# Fitting a Nanobody to High-Potential Iron-Sulfur Protein

A small protein offers a binder little surface to hold. On the high-potential iron-sulfur protein of Chromatiaceae, the site considered here combined a largely nonpolar helical stretch with loops bearing both hydrophobic and charged residues. The problem was to cover the nonpolar surface without crowding it or burying unpaired polar groups.

Target sequence: VPANAVTESDPAAVALKYHRDAASSERVAAARPGLPPEEQHCENCQFMNPDSAAADWKGCQLFPGKLINLSGWCASWTLRAG

Starting nanobody (VHH): EVQLVESGGGQVETGGSLRLSCQASGSISHFIFVAWFRQRPGKEREFVATILTFNGATTYGSSVKGRFTISRDNAKSTVYLQMNSLKPEDTAVYYCYAAYRGGDSWGQGTQVTVSS

Co-folded model of the target and the binder:
């Protein structure tokens, strides 16, 4: 786990309901549009930034300066356009 | 540094309503999101509601969904929490939290007391 990974207990992570493993998240209940809930991950989220060297840990516009796990999810998940 | 000041707390009977306000010292348009948290007596601070700045999307804690509404007024640099159908279990100090590039800020809190 990278040193600058988002900690799930951080206030920002709690406010966005972020989990490193989307299977542990509320994505089914949230039913956000764009994909079936079980297919929603940070990897296909609009806010993910793919410019980190780590394979499974990438940046996120909602957590500046920190890394989220590509298999994660948060309540602001938004299908990546284009 | 951004300063946040909550207001609108007080005492209300069960079933009543209150609206909390969180006023920022500057424009809220550059925040990433604003959230409300609360700390009930003897409990840890818990999530209540979030509003994203860029599109206004909202998220709620399960215990308040359907009863509370978070909203914003960018012209007044203010975020609101409308609390309806209040229960004694909603008694807490309510805190405003803002996340932005470069850091985050907490307000000092406002007390809400719901009498049975």
């Amino acid at each position: 786990v990278p040193a600058n990974a988002v900690t799930e207990s951080d206030p920002a992570a709690v406010a966005l309901k972020y989990h490193r493993d989307a299977a542990s998240s509320e994505r089914v209940a949230a039913a956000r549009p764009g994909l079936p809930p079980e297919e929603q991950h940070c990897e296909n989220c609009q806010f993910m930034n793919p410019d980190s060297a780590a394979a499974d840990w990438k940046g996120c516009q909602l957590f500046p300066g920190k890394l989220i796990n590509l298999s994660g999810w948060c309540a602001s998940w938004t299908l990546r356009a284009g | 540094e951004v300063q946040l000041v909550e207001s609108g707390g007080g005492q209300v009977e069960t079933g009543g309503s209150l609206r909390l306000s969180c006023q920022a010292s500057g424009s809220i348009s550059h925040f990433i999101f604003v959230a409300w948290f609360r700390q009930r007596p003897g409990k840890e601070r818990e999530f209540v509601a979030t509003i994203l700045t860029f599109n206004g999307a909202t998220t709620y804690g399960s215990s308040v969904k359907g009863r509370f509404t978070i909203s914003r007024d960018n012209a007044k640099s203010t975020v609101y929490l409308q609390m309806n159908s209040l229960k004694p279990e909603d008694t807490a100090v309510y805190y405003c939290y803002a996340a932005y590039r470069g850091g985050d800020s907490w307000g000092q809190g406002t007390q809400v007391t719901v009498s049975s």

All structures and outcomes were computed, not measured. Residues are numbered sequentially along each chain, without an antibody numbering scheme. Each design was compared with the reference, the best design up to that point.

## Design 1: F33Y

As a result of F33Y in CDR1, much predicted affinity was lost. Binder F33 had packed against A12, A15 and L16 of the target helix, whereas the tyrosine variant had no reliable binding pose. This nonpolar patch probably offered the added hydroxyl neither room nor a partner.

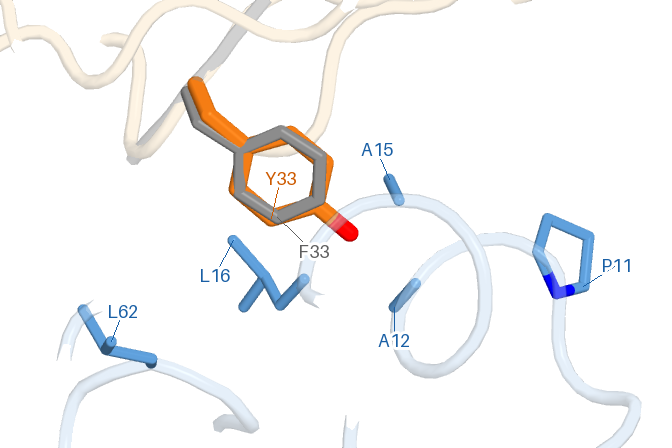
F33Y near target P11, A12, A15, L16 and L62, with the old side chain gray, the new one orange and target residues blue. The close-ups each come from a single predicted structure, whose polar contacts are dashed; only those that persist from model to model count as bonds in the text.

## Design 2: G102R

Between the reference and the G102R variant, the prediction favored neither. Glycine and arginine at this CDR3 position both lacked persistent target contacts, so the new charge presumably stayed in solvent. G102 was retained.

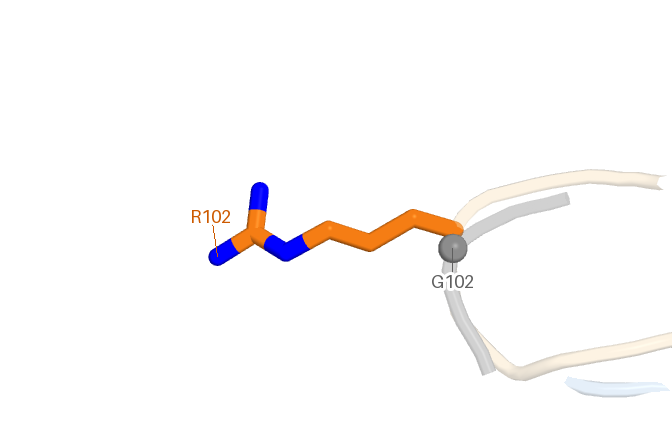
G102R, with no target residue close enough to be drawn.

## Design 3: L52F

The computed effect of L52F in CDR2 was strongly detrimental. Binder L52 had only grazed target L16 and S76, yet with phenylalanine the complex could not be placed with confidence. The rigid ring may have been too bulky for the space.

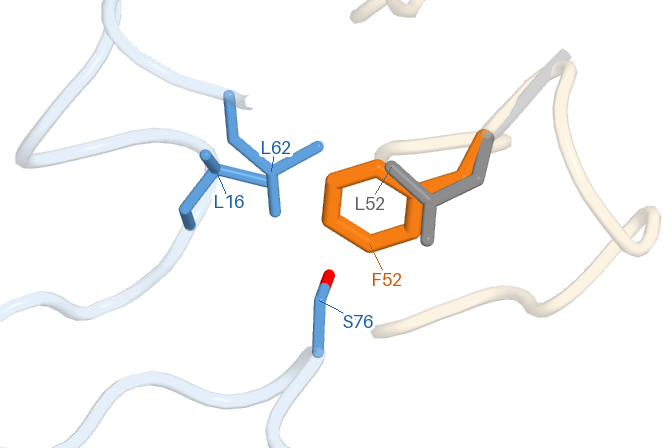
L52F laid onto the earlier design's pose, near target L16, L62 and S76.

## Design 4: Y97F and R101S

Predicted affinity after Y97F and R101S stood far below that of the reference. In CDR3, Y97 had rested against target P11 and R101 against target P64, and the variant lacked a dependable pose. A hydroxyl and a long charged side chain were removed together, so neither loss alone could be blamed.

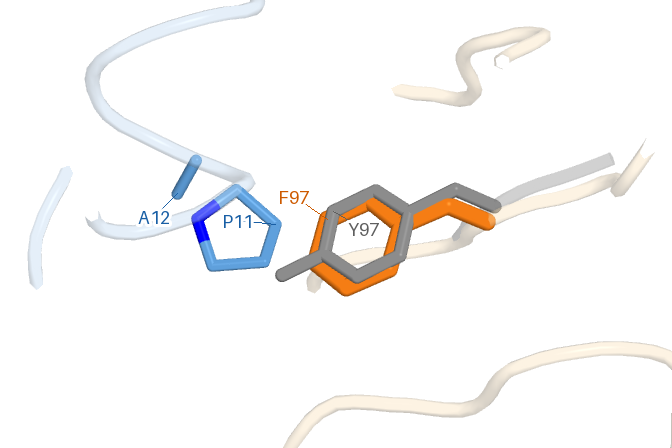
Y97F near target P11 and A12.

## Design 5: A57D and R101N

With A57D and R101N, predicted affinity was gained. In CDR2, A57 had made no lasting contact, but D57 formed a salt bridge with target R32. The shorter N101 only brushed target P64, where arginine had packed, and binder Y97 gained contact with target A12.

The charge pair was a plausible source of the gain, although neither mutation was tested alone. Both entered the new reference.

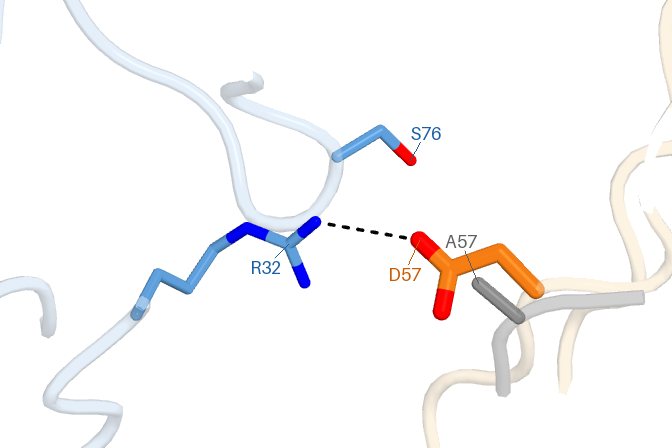
A57D near target R32 and S76.

## Design 6: L52A

Of the reference and the L52A variant, the reference was by far the better predicted binder. Leucine had lightly touched target L16, F47 and S76, while alanine reached only S76. Binder F47 gained contact with target V14, but binder Y97 lost its packing on target A12.

Since both larger and smaller residues fared badly, leucine probably served as a spacer of suitable size.

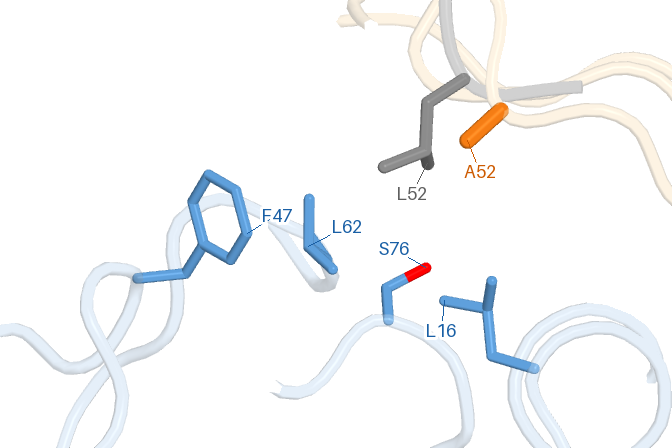
L52A near target L16, F47, L62 and S76.

## Design 7: F33R

The modelled effect of F33R on binding was highly unfavorable. The phenyl ring's packing on target A12, A15 and L16 gave way to an uncertain pose. Like tyrosine, arginine brought a polar group to a hydrocarbon surface, which probably could not repay the cost of removing its water.

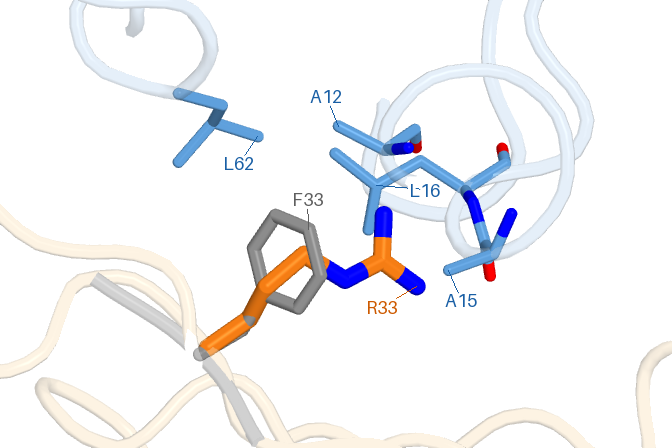
F33R laid onto the earlier design's pose, near target A12, A15, L16 and L62.

## Design 8: F33S and T50R

After F33S and T50R, expected affinity fell far below that of the reference. Binder F33 had covered target A12, A15 and L16, and T50 in CDR2 had hydrogen-bonded to the backbone of target A15. No trustworthy pose emerged. Serine could have left a cavity, or arginine could have crowded the helix, but their effects were inseparable.

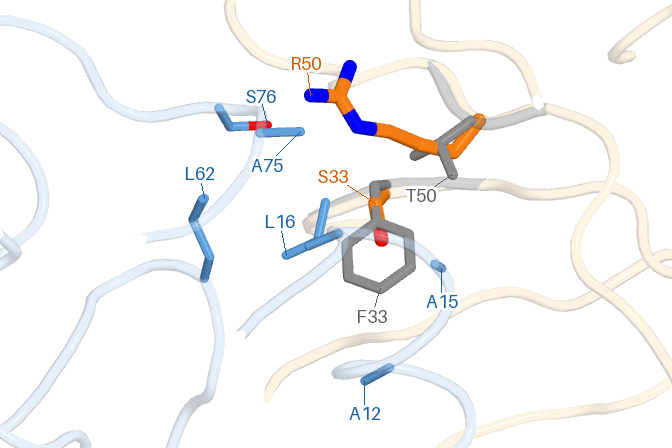
T50R and F33S laid onto the earlier design's pose, near target A12, A15, L16, L62, A75 and S76.

## Design 9: N101E

As a result of N101E, predicted affinity was neither gained nor lost. Glutamate, like asparagine, just skimmed target P64, suggesting an exposed rim position that tolerated a negative charge. N101 stayed in the reference.

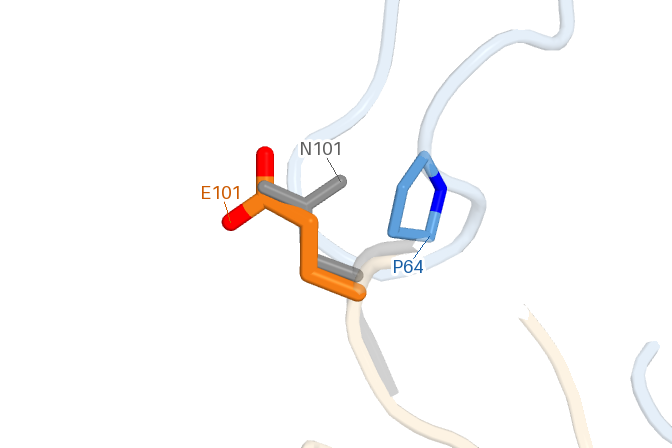
N101E near target P64.

## Design 10: A35M and Y100F

Against the variant carrying A35M and Y100F, the reference was predicted to bind much better. A35 in CDR1 had made slight contact with target A15, and Y100 in CDR3 had no regular target partner. The variant's pose was unresolved. Methionine may have crowded the helix, but a contribution from Y100F could not be excluded.

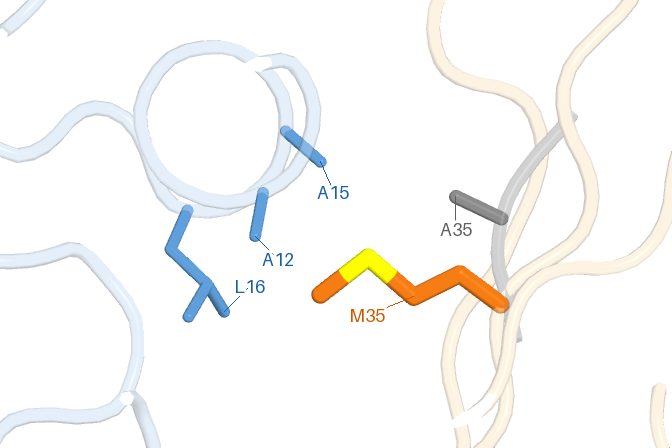
A35M near target A12, A15 and L16.

## Design 11: T53I

The computed effect of T53I in CDR2 was favorable. Neither threonine nor isoleucine touched the target consistently, so the contacts did not explain the result. An influence on the loop's shape was possible but unproven. This variant became the reference.

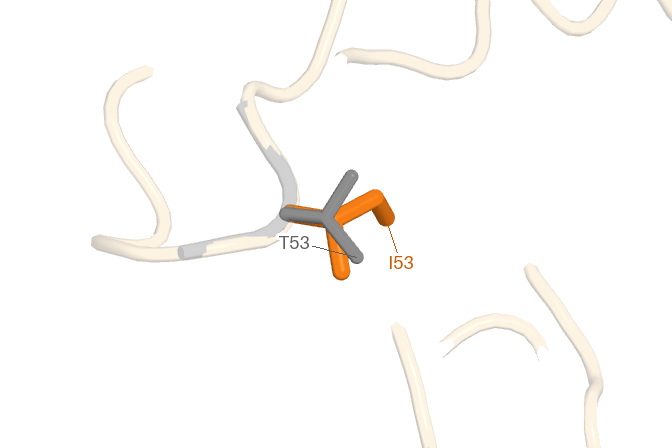
T53I, with no target residue close enough to be drawn.

## Design 12: I32F and F33R

Predicted affinity after I32F and F33R stood far below that of the reference. In CDR1, I32 had lain against target L62 and P64, and F33 against target A12, A15 and L16. The variant had no convincing pose. Because F33R alone had already been severely damaging, the result said little about I32F.

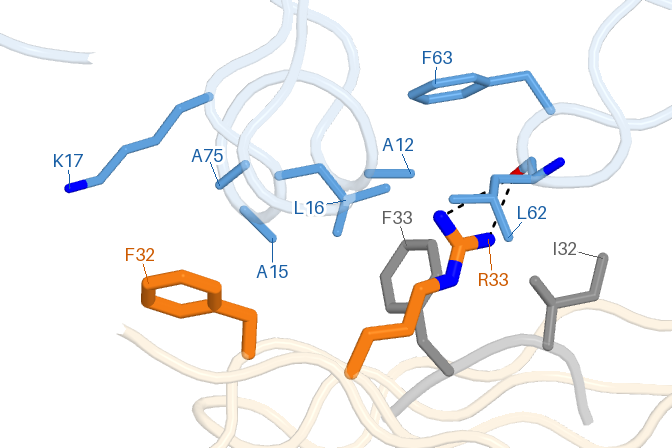
F33R and I32F near target A12, A15, L16, K17, L62, F63 and A75.

## Design 13: A99Y

With A99Y in CDR3, predicted affinity rose. Alanine had made no sustained contact, whereas tyrosine packed against target A12 and F63. Binder Y97 also gained a hydrogen bond to the backbone of target A12, and binder N101 now packed on target P64.

The ring appeared to fill unused space between the target's helix and a loop, perhaps steadying the rest of CDR3. Y99 was carried forward.

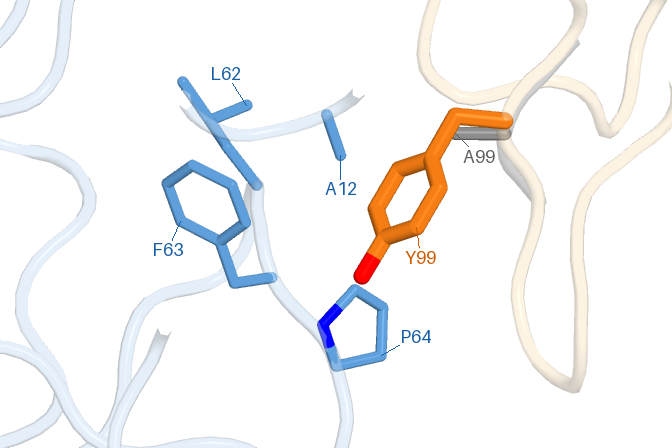
A99Y near target A12, L62, F63 and P64.

## Design 14: T59I

Of the reference and the T59I variant, neither was clearly the better predicted binder. Isoleucine kept this CDR2 position's packing on target K17 and A75 and added L16. The extra nonpolar contact brought no evident benefit, and T59 was retained.

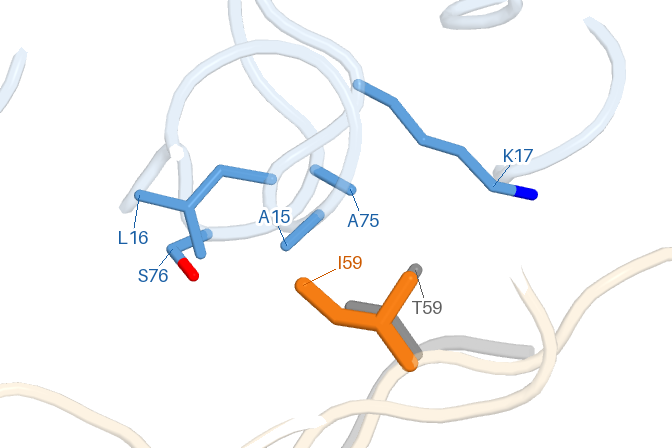
T59I near target A15, L16, K17, A75 and S76.

## Design 15: Y97Q

The modelled effect of Y97Q was severely detrimental. Binder Y97 had packed on target P11 and A12 and hydrogen-bonded to the A12 backbone. Glutamine only grazed target P11, A12 and A15, and framework residue F37 of the binder lost its contact with P11. A flexible amide was apparently a poor substitute for a flat ring against proline.

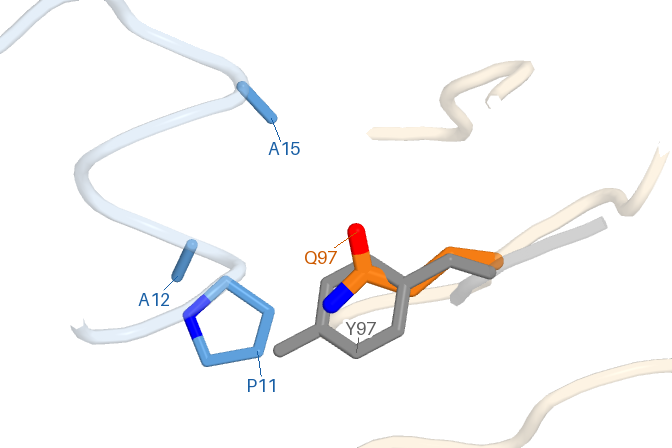
Y97Q near target P11, A12 and A15.

## Design 16: Y97I

Expected affinity after Y97I stood below that of the reference. Isoleucine kept neither the tyrosine's packing on target P11 and A12 nor its hydrogen bond. Binder L52 gained packing on target S76, but binder F33 lost target A15 and binder Y99 lost target F63.

Hydrophobicity alone thus seemed insufficient. Together with the glutamine result, this suggested that tyrosine's shape and reach helped seat the wider interface.

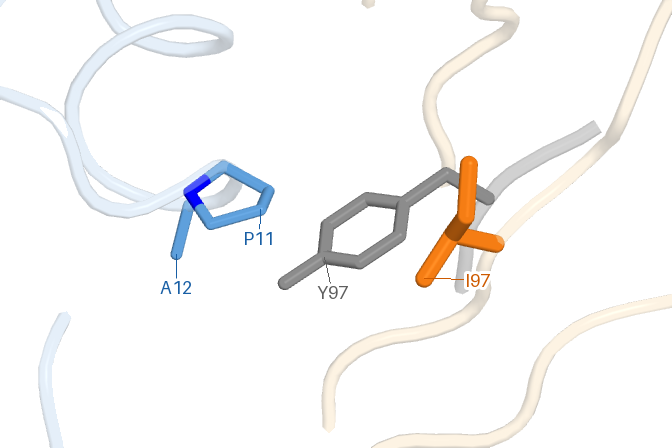
Y97I near target P11 and A12.

## The resulting design

The best design overall was Design 13, carrying T53I, A57D, A99Y and R101N. Its interface was modelled with confidence, and it was predicted to bind far better than the starting nanobody.

Final sequence: EVQLVESGGGQVETGGSLRLSCQASGSISHFIFVAWFRQRPGKEREFVATILIFNGDTTYGSSVKGRFTISRDNAKSTVYLQMNSLKPEDTAVYYCYAYYNGGDSWGQGTQVTVSS

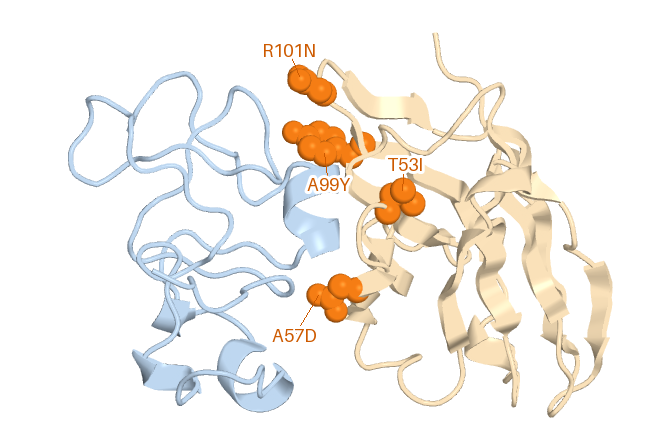
The whole final complex, with the target pale blue, the binder pale orange and side chains that differ from the start as orange spheres.

## What this target wants from a binder

The predictions favored aromatic cover for the target helix. The binder needed phenylalanine at 33 against A12, A15 and L16, and tyrosine at 97 against P11 and A12. Framework residues F37, F47 and W106 completed that cover, although they were never varied.

Around this core, the models favored a tyrosine at binder position 99 reaching target F63, and a medium-sized leucine at 52. Binder I32 and F54 supplied nonpolar contact with the target loops, while binder T50 and Y60 hydrogen-bonded to target A15 and K17, respectively. An aspartate at 57 opposite target R32 was favored, though only tested alongside R101N, and isoleucine at 53 was preferred for reasons unknown.

Binder positions 59, 101 and 102 tolerated the single mutations tried. The changes to avoid, on these predictions, were polar or charged groups at 33, a ring or a very small side chain at 52, and loss of the tyrosine at 97.